Fitting a nanobody to a TlpA family disulfide reductase

The chemical problem at this site was one of mixed character. On the target, a TlpA family protein disulfide reductase from Betaproteobacteria, an exposed tryptophan and several aliphatic side chains lay among arginines, an aspartate and loop backbone. A binder had to cover the greasy parts while accommodating polar groups that are costly to strip of water. All the structures and binding effects here were predictions from scoring computer-generated interfaces, and none was measured.

The target sequence was: MAARAVALMVVALLWMPARAHAVAPGDLAPTFALPALDGGTVSLEAERGQVVWLDFWASWCAPCRQSFPWMAELQRRHGARGLRVLAVNVDVRSADARRFVARDPPPFAIALDPSGDLARRYAIRAMPTSVLIDPQGRVLAVHNGFRTTDTADLERRIERALDAAAGVADGATRR

The starting nanobody was: DVQLQASGGGSVQAGGSLRLSCVASQNISDFIVVGWYRQVPGSQRERVALIFFDIIDYAGSVEGRFTISRDNAKNSIYLQMNNLKPEDSAVYYCRAFRRREYWGQGTQVTVSS

In silico complex, binder last:
């Protein structure tokens, strides 16, 4: 009687850090809780139920600065419908961001990411980078850069997201 | 605990070129931001160029004329300055940031018309 000894090879599980991949439509947006510029905390999870325009910006970035008046108008026009603009600052010195916004304080929240950890998790490759996020935390769109020629299309995308979140049925009955 | 040594400044005629070098005393591959700033006496330091992760940004006044790069193997940050103008005259400082900010000593660039 030959007993077979089956040698179990113990395969060591190698924990390899996953490379950051660009955030894409359909993904769950990476969550965060970051210090706010004005004190307190900005959290993406706290915005569940809202449509979020998440914008990565820096005070040294001219297109980022140019987008601020437009984002302020978005917040004012659509805030009551459930739009939340969240601007994540990536200046390594948050005083630079504070100096910029002090000139014209925006009506939207500014989160501070001076370590760049959130920017890395979103794998941003352009400045600014904006991410449209639905009420369940899924990415609807990613927009790289800022050009005034894009603003009408971007606002239409935001309006469609708000309509979907409200559950507005197409086809109010026509006579 | 990181020291930055800037060099490569000098005097040049308008339209000329210079290449600035900044050597770090330690490995710079994990720095979040590296860059160049300049200062004219009596003014604040202004950003010239920086690298944030793999994103490069230039001040509008130097875009198309200056090129920032880094060589992690040599722990070095470079600024190639072409088509120099008298208004580019300044002391140039390299900057790097990891958990804290580091500045070089500065190198004088003088552009004569």
């Amino acid at each position: 009687m030959a007993a077979r000894a089956v040698a179990l090879m113990v395969v060591a599980l190698l924990w390899m850090p996953a490379r950051a991949h660009a955030v894409a439509p359909g993904d769950l947006a990476p969550t965060f809780a970051l210090p706010a510029l004005d004190g307190g905390t900005v959290s993406l999870e706290a915005e569940r139920g809202q449509v979020v325009w998440l914008d990565f910006w820096a005070s040294w970035c001219a297109p980022c600065r140019q987008s601020f008046p437009w984002m302020a108008e978005l917040q004012r026009r659509h805030g009551a419908r459930g739009l939340r603009v969240l601007a994540v600052n990536v200046d390594v010195r948050s005083a630079d961001a504070r100096r910029f916004v002090a000139r014209d304080p925006p009506p939207f929240a500014i989160a501070l990411d001076p370590s760049g950890d959130l920017a890395r998790r979103y794998a941003i490759r352009a400045m600014p980078t904006s991410v449209l996020i639905d009420p369940q935390g899924r990415v609807l769109a990613v927009h790289n850069g800022f050009r005034t020629t894009d603003t009408a299309d971007l606002e239409r995308r935001i309006e469609r997201a708000l309509d979907a979140a409200a559950g507005v049925a197409d086809g109010a009955t026509r006579r | 605990d990181v020291q930055l040594q800037a060099s490569g400044g000098g005097s040049v005629q308008a339209g000329g070129s210079l290449r600035l070098s900044c050597v770090a005393s330690q490995n710079i591959s994990d720095f979040i931001v590296v860059g160049w700033y300049r200062q004219v006496p009596g003014s604040q330091r202004e950003r010239v160029a920086l690298i944030f992760f793999d994103i490069i940004d230039y001040a509008g006044s130097v875009e198309g004329r200056f090129t920032i790069s880094r060589d992690n193997a040599k722990n070095s940050i470079y600024l190639q300055m072409n088509n120099l103008k008298p208004e580019d005259s300044a002391v140039y400082y390299c900057r790097a940031f990891r958990r804290r900010e580091y500045w070089g000593q500065g190198t004088q660039v003088t552009v004569s018309s």

Residues were numbered sequentially along each chain, with no antibody numbering scheme. At the outset, the binder's CDR2 residues Leu50, Phe52, Phe53, Ile55 and Asp57 covered a surface running from the target's Trp60 and Val90 to its Ala119, Arg120 and Met127. The binder's Ile32 rested on target Ser115, its Phe97 rested on target Val92, and its Glu101 formed a salt bridge with target Arg93. Each candidate was made from, and compared with, the best design so far, the incumbent. All mutations were in the binder.

1. When Ile32→Asn was introduced, the predicted verdict for binding was impairment. The CDR1 isoleucine had lain against the target's Ser115, and with asparagine there the model could not place the binder confidently. An amide might seem a natural neighbor for a serine, but it needs well-aligned hydrogen bonds to repay the loss of its water, and perhaps it found none in this setting. The starting design remained the incumbent.

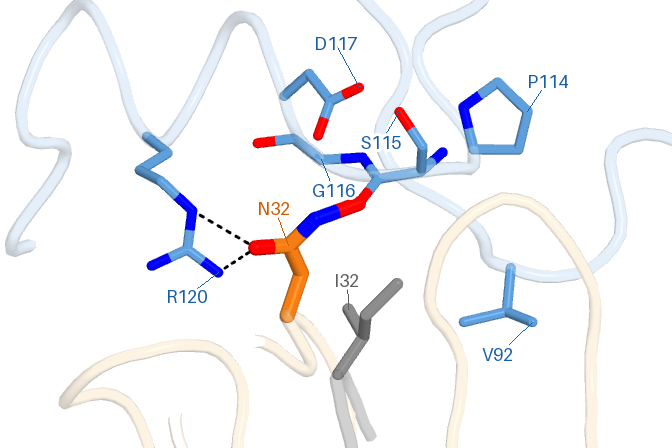
Ile32→Asn near the target's Ser115, Gly116, Asp117 and Arg120, with the old side chain in gray, the new one in orange and target residues in blue. Each close-up shows one of several predicted models, with close polar atoms joined by dashes; the text follows the consensus of the predictions, so the two can differ.

2. In this binder, Phe52→Tyr was predicted to reduce binding. The CDR2 phenylalanine had nestled among the target's Trp60, Val90 and Met127, and the candidate gave no reliable binding geometry. Tyrosine adds only a hydroxyl, but those nonpolar neighbors probably offered it little room and no good partner. The mutation was dropped.

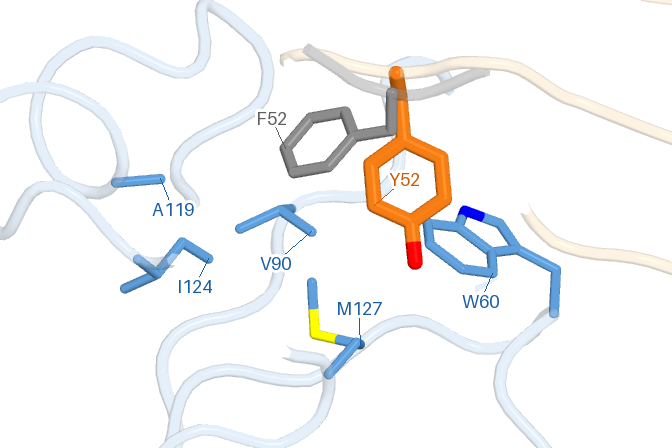
Phe52→Tyr laid onto the earlier design's pose, among the target's Trp60, Val90 and Met127.

3. For modeled binding to the target, Ile32→Asn/Val33→Thr was essentially inconsequential. This time Asn32 donated a hydrogen bond to the backbone of target Ser115, while Thr33, like the valine before it, only grazed target Val92. The binder's Arg95 and Phe97 picked up contacts with target Val92 and Pro114, respectively, and its Ile55 slipped off target Ile124. Threonine apparently offset the cost of asparagine alone, but the incumbent stayed.

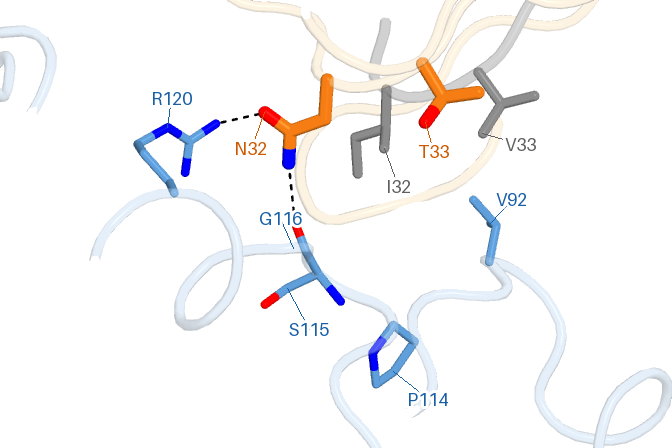
Ile32→Asn/Val33→Thr beside the target's Val92, Pro114 and Ser115.

4. The modeled complex suggested that Phe53→Leu/Phe97→Lys, versus the incumbent, left binding about the same. In CDR2, Leu53 kept the ring's contacts with target Ala119 and Arg120 but gave up Gly116, which the binder's Ile32 now touched. The binder's Phe52 also reached target Ala119. In CDR3, Lys97 leaned on target Val92 as phenylalanine had, something its long hydrocarbon stem allows. The pair was not adopted.

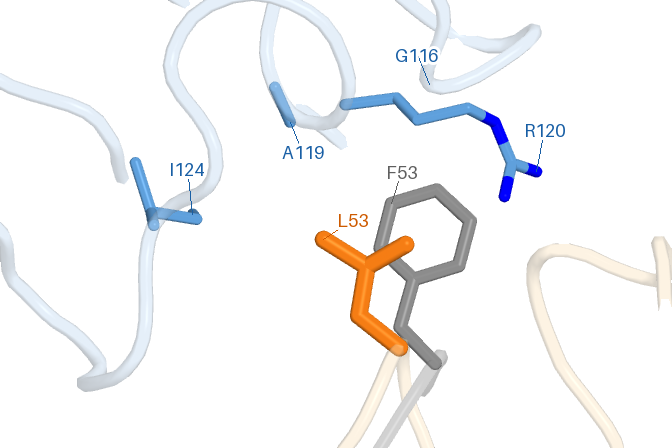
Phe53→Leu beside the target's Gly116, Ala119, Arg120 and Ile124.

5. Our model estimated that Ile32→Asn/Phe53→Leu boosted binding. Where isoleucine had simply touched target Ser115, Asn32 hydrogen-bonded to that residue's backbone and to target Arg120, and lay against Gly116. Leu53 held on to target Ala119 and Arg120; the binder's Phe52 gained Ala119, and its Ile55 lost Ile124. Since asparagine alone had been unfavorable, the smaller leucine plausibly cleared space near target Gly116 for the amide to find its partners. This candidate became the incumbent.

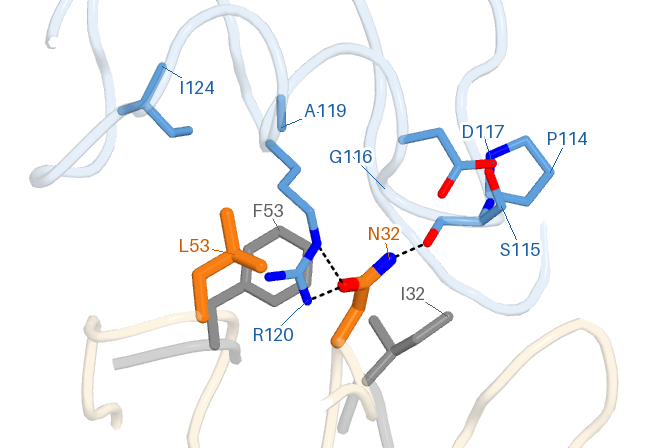
Ile32→Asn/Phe53→Leu along the target's Ser115, Gly116, Ala119 and Arg120.

6. The Asn32→Val/Asp57→Lys candidate showed far poorer predicted binding. No dependable pose emerged. Valine could not supply the hydrogen bonds Asn32 had made to target Ser115 and Arg120, and lysine reversed the charge of a CDR2 residue that had rested on target Trp60. Either change could have been responsible, and neither was kept.

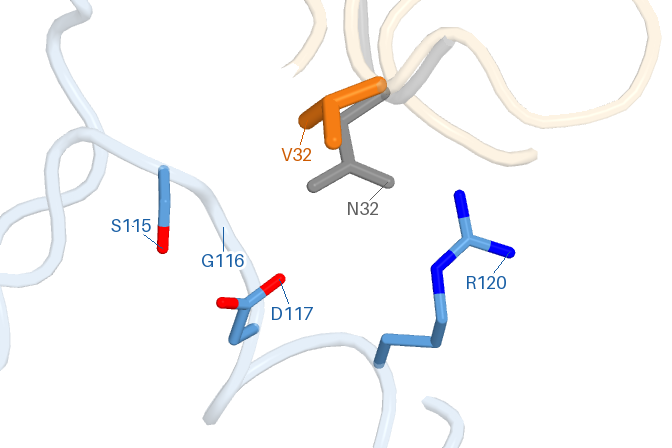
Asn32→Val laid onto the earlier design's pose, near the target's Ser115, Gly116, Asp117 and Arg120.

7. With Leu53→Tyr, the computed verdict was severe impairment. Leucine had fitted against target Ala119 and Arg120, whereas the tyrosine candidate could not be positioned with confidence. Phenylalanine had been accommodated here in the starting design, so a ring was not impossible in itself. More likely, the added hydroxyl, or a large ring beside the binder's new Asn32, crowded the site. Leucine stayed.

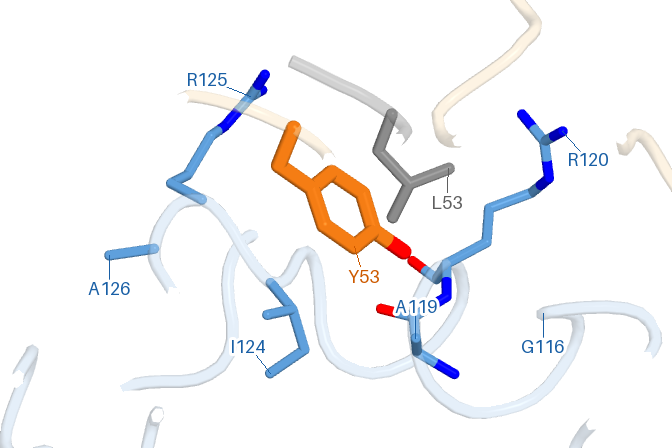
Leu53→Tyr near the target's Gly116, Ala119, Arg120 and Ile124.

8. In this binder, Phe97→Leu sharply reduced predicted binding. The incumbent's ring spanned target Val92, Pro114 and Ser115, and with leucine the model settled on no convincing complex. A shorter, branched side chain may have lacked the reach to cover that stretch, however hydrophobic it was. The incumbent was unchanged.

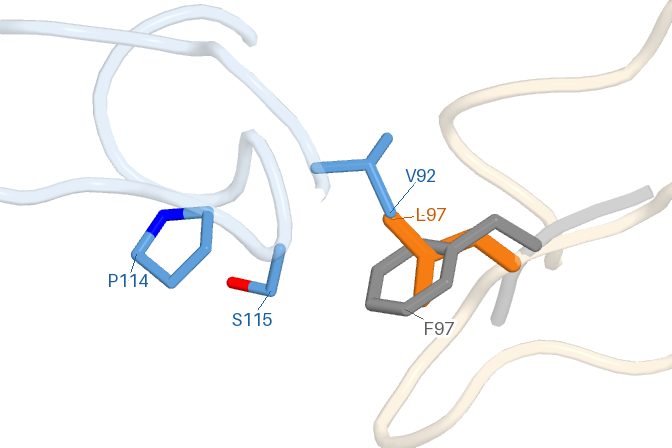
Phe97→Leu facing the target's Val92, Pro114 and Ser115.

9. For predicted binding, Phe52→Trp was very harmful. By now the phenylalanine touched target Trp60, Val90, Ala119 and Met127, and the indole left the pose uncertain. Taken with the tyrosine result, this suggested a snug nonpolar pocket with no tolerance for extra bulk or a polar group. Phenylalanine was retained.

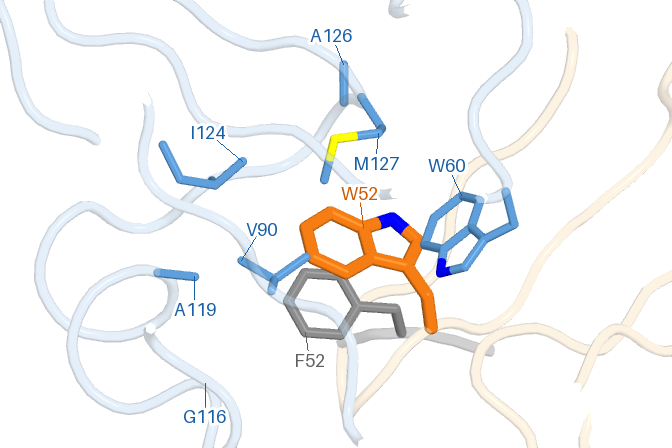
Phe52→Trp among the target's Trp60, Val90, Ala119 and Met127.

10. The modeled complex suggested that Phe97→Lys greatly tightened binding. Lysine kept the contact with target Val92 and replaced the ring's packing on Pro114 and Ser115 with a hydrogen bond to the Pro114 backbone. A long stem with a polar tip could do both jobs, as leucine could not. Around it, the binder's Ser29 backbone bonded to target Arg120, and its Asn32 and Arg98 engaged target Asp117, although framework Arg47 left target Trp60. This design differed from candidate 4 only by Asn32, so the gain appeared to depend on having that asparagine too. It became the incumbent.

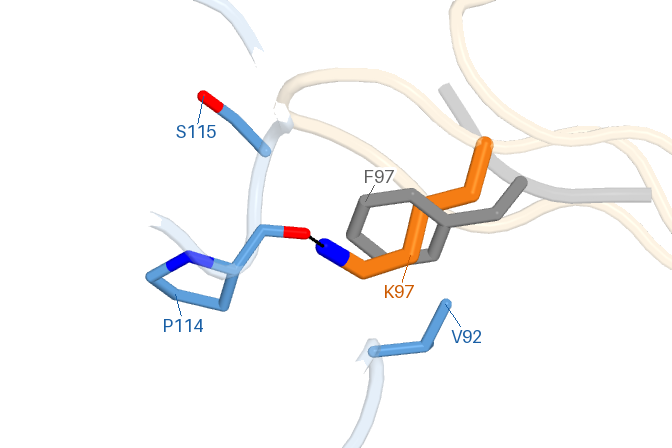
Phe97→Lys facing the target's Val92, Pro114 and Ser115.

11. Our model estimated that Phe31→Leu/Asp57→Ser diminished binding. Local contacts hardly changed: CDR1 position 31 still only brushed target Arg120, and Ser57 still met target Trp60. Farther off, the binder's Arg47 returned to Trp60, while its Ser29, Lys97 and Arg98 lost their links to target Arg120, Pro114 and Asp117, respectively. The binder may have shifted slightly, though neither mutation could be singled out. Both were discarded.

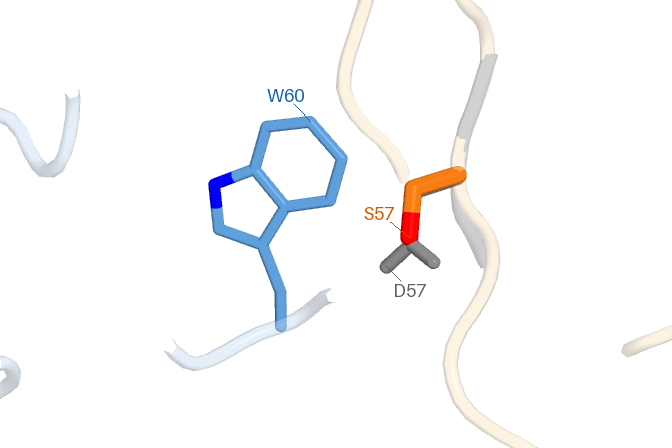
Asp57→Ser next to the target's Trp60.

12. The Ser29→Trp/Leu53→Gln candidate showed much poorer computed binding. The model found no trustworthy arrangement for it. Ser29 in CDR1 had bonded to target Arg120 through its backbone, which a bulky indole might have displaced, and glutamine put a polar amide where leucine had covered target Ala119. The two effects could not be separated, and the incumbent stood.

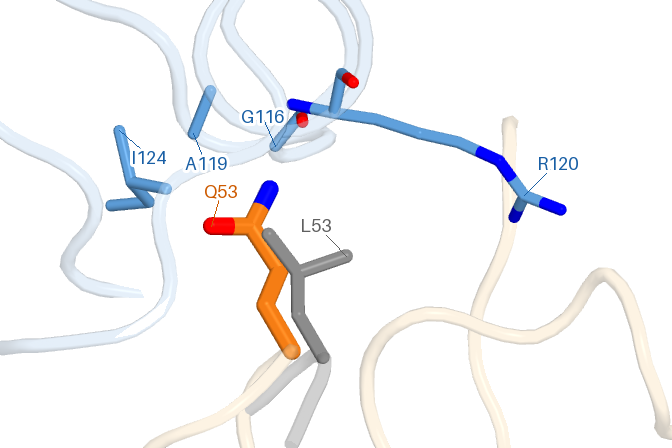
Leu53→Gln laid onto the earlier design's pose, near the target's Gly116, Ala119, Arg120 and Ile124.

13. When Val33→Thr/Asp54→Glu was introduced, the predicted verdict was improvement. Thr33 sat against target Val92 much as the similarly sized valine had. In CDR2, Asp54 had made no persistent contact, but glutamate, one methylene longer, reached target Arg125 to form a salt bridge. The binder's Lys97 lost its bond to the target's Pro114 backbone, so that bond was evidently dispensable. The new ion pair was an appealing explanation, but neither mutation was tested alone. Both were carried forward.

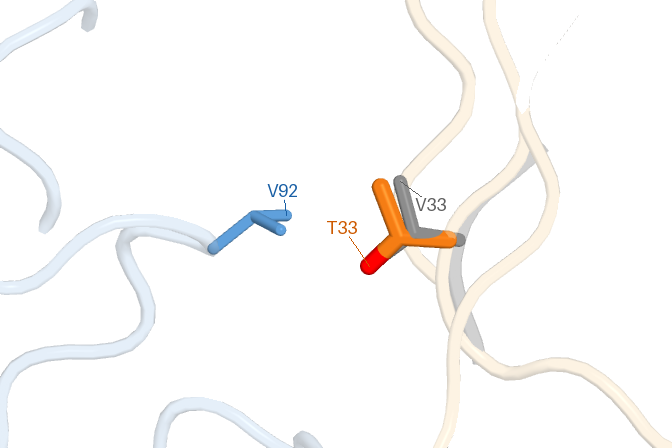
Val33→Thr against the target's Val92.

14. In this binder, Phe31→Ile/Asp57→Val was expected to reduce binding greatly. Again position 31 only skimmed target Arg120 and position 57 stayed on target Trp60. The binder's Arg47, Lys97 and Glu101 gained contacts with target Trp60, Pro114 and Arg93, respectively, but its Arg98 and Arg99 both lost salt bridges to target Asp117. As in candidate 11, changing these two positions together went with a retreat from that aspartate, which may have outweighed the gains. The pair was rejected.

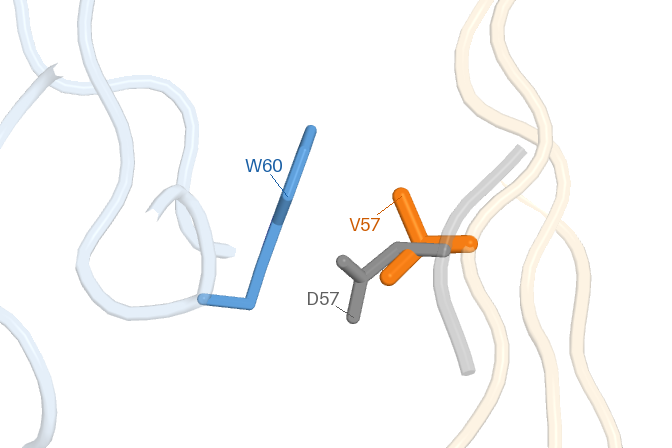
Asp57→Val next to the target's Trp60.

15. For modeled binding to the target, Arg95→Asn was beneficial. The CDR3 arginine had touched target Val92, whereas asparagine made no lasting contact at all. Yet target Arg93 now received a hydrogen bond from the binder's framework Tyr37 and a salt bridge from its Glu101. In the starting design Arg95 had stood close to that target arginine, so removing a bulky like charge probably let better partners approach. This candidate became the incumbent.

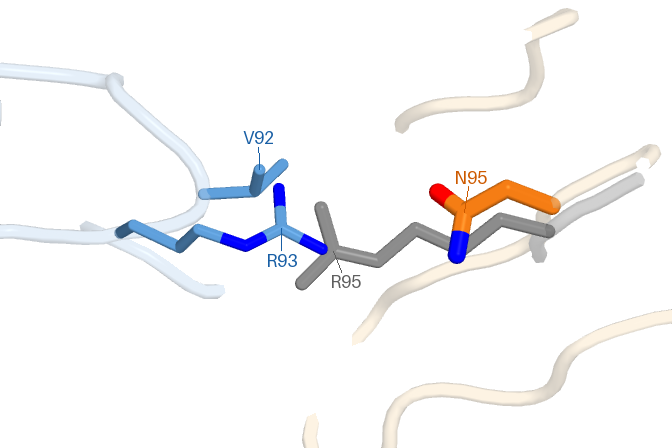
Arg95→Asn near the target's Val92 and Arg93.

16. The modeled complex suggested that Thr33→Ile, versus the incumbent, greatly loosened binding. Isoleucine still touched target Val92, and the binder's Asn32 and Lys97 gained hydrogen bonds to the backbones of target Gly116 and Val92, respectively. However, its Tyr37 lost target Arg93 and its Ile55 lost target Ile124. Valine and threonine had both fitted here, so the larger side chain may have nudged the interface out of register, though the contacts only partly explained so large a drop. Threonine stayed.

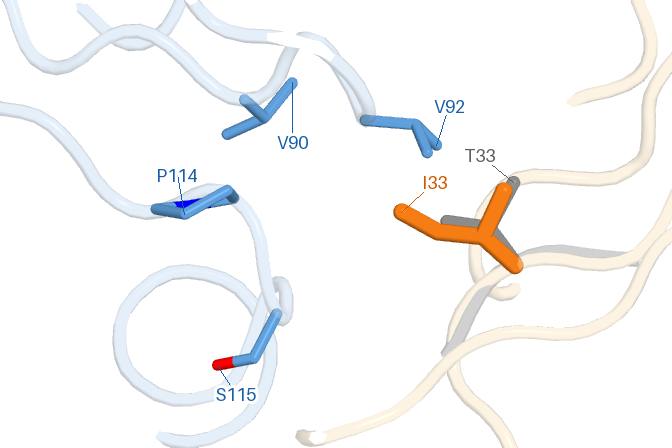
Thr33→Ile among the target's Val90, Val92, Pro114 and Ser115.

The best design overall was candidate 15, carrying Ile32→Asn/Val33→Thr/Phe53→Leu/Asp54→Glu/Arg95→Asn/Phe97→Lys. It had a confidently modeled interface and was predicted to bind far better than the start.

Its sequence was: DVQLQASGGGSVQAGGSLRLSCVASQNISDFNTVGWYRQVPGSQRERVALIFLEIIDYAGSVEGRFTISRDNAKNSIYLQMNNLKPEDSAVYYCNAKRRREYWGQGTQVTVSS

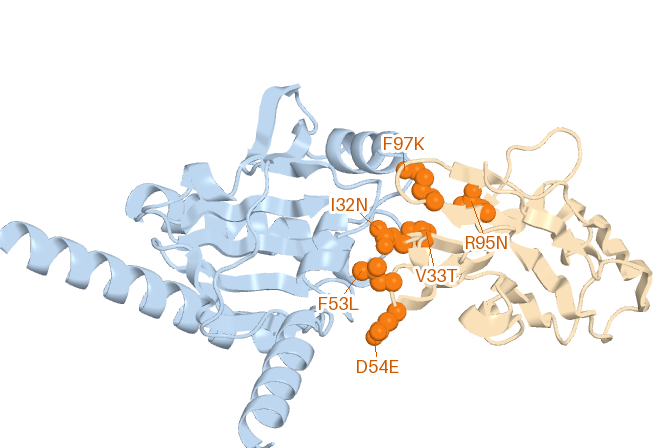
The whole final complex, with the target in pale blue, the binder in pale orange and the side chains that differ from the start as orange spheres.

What, then, did this target want from a binder? The predictions favored a closely fitted nonpolar core in CDR2: Phe52 among target Trp60, Val90 and Met127, Leu53 on target Ala119 and Arg120, Leu50 on target Trp60, and Ile55 along the target's Ile124 to Met127. Beside target Val92, they favored a small side chain such as threonine at binder position 33 and a long, polar-tipped lysine at 97.

Around that core, they favored matched polar partners. The binder's Asn32, in company with Leu53, bonded to the target's Ser115 backbone, Asp117 and Arg120. Its Arg98 paired with target Asp117, and its Tyr37 and Glu101 met target Arg93 once position 95 was small and neutral. Glu54 was a less certain asset, since its salt bridge to target Arg125 was not among the final model's contacts.

The predictions argued against tyrosine or tryptophan at binder position 52, tyrosine at 53, isoleucine at 33, leucine at 97 and a positive charge at 95. They also favored leaving the binder's Phe31 and Asp57 in place, although those were only ever changed alongside another residue.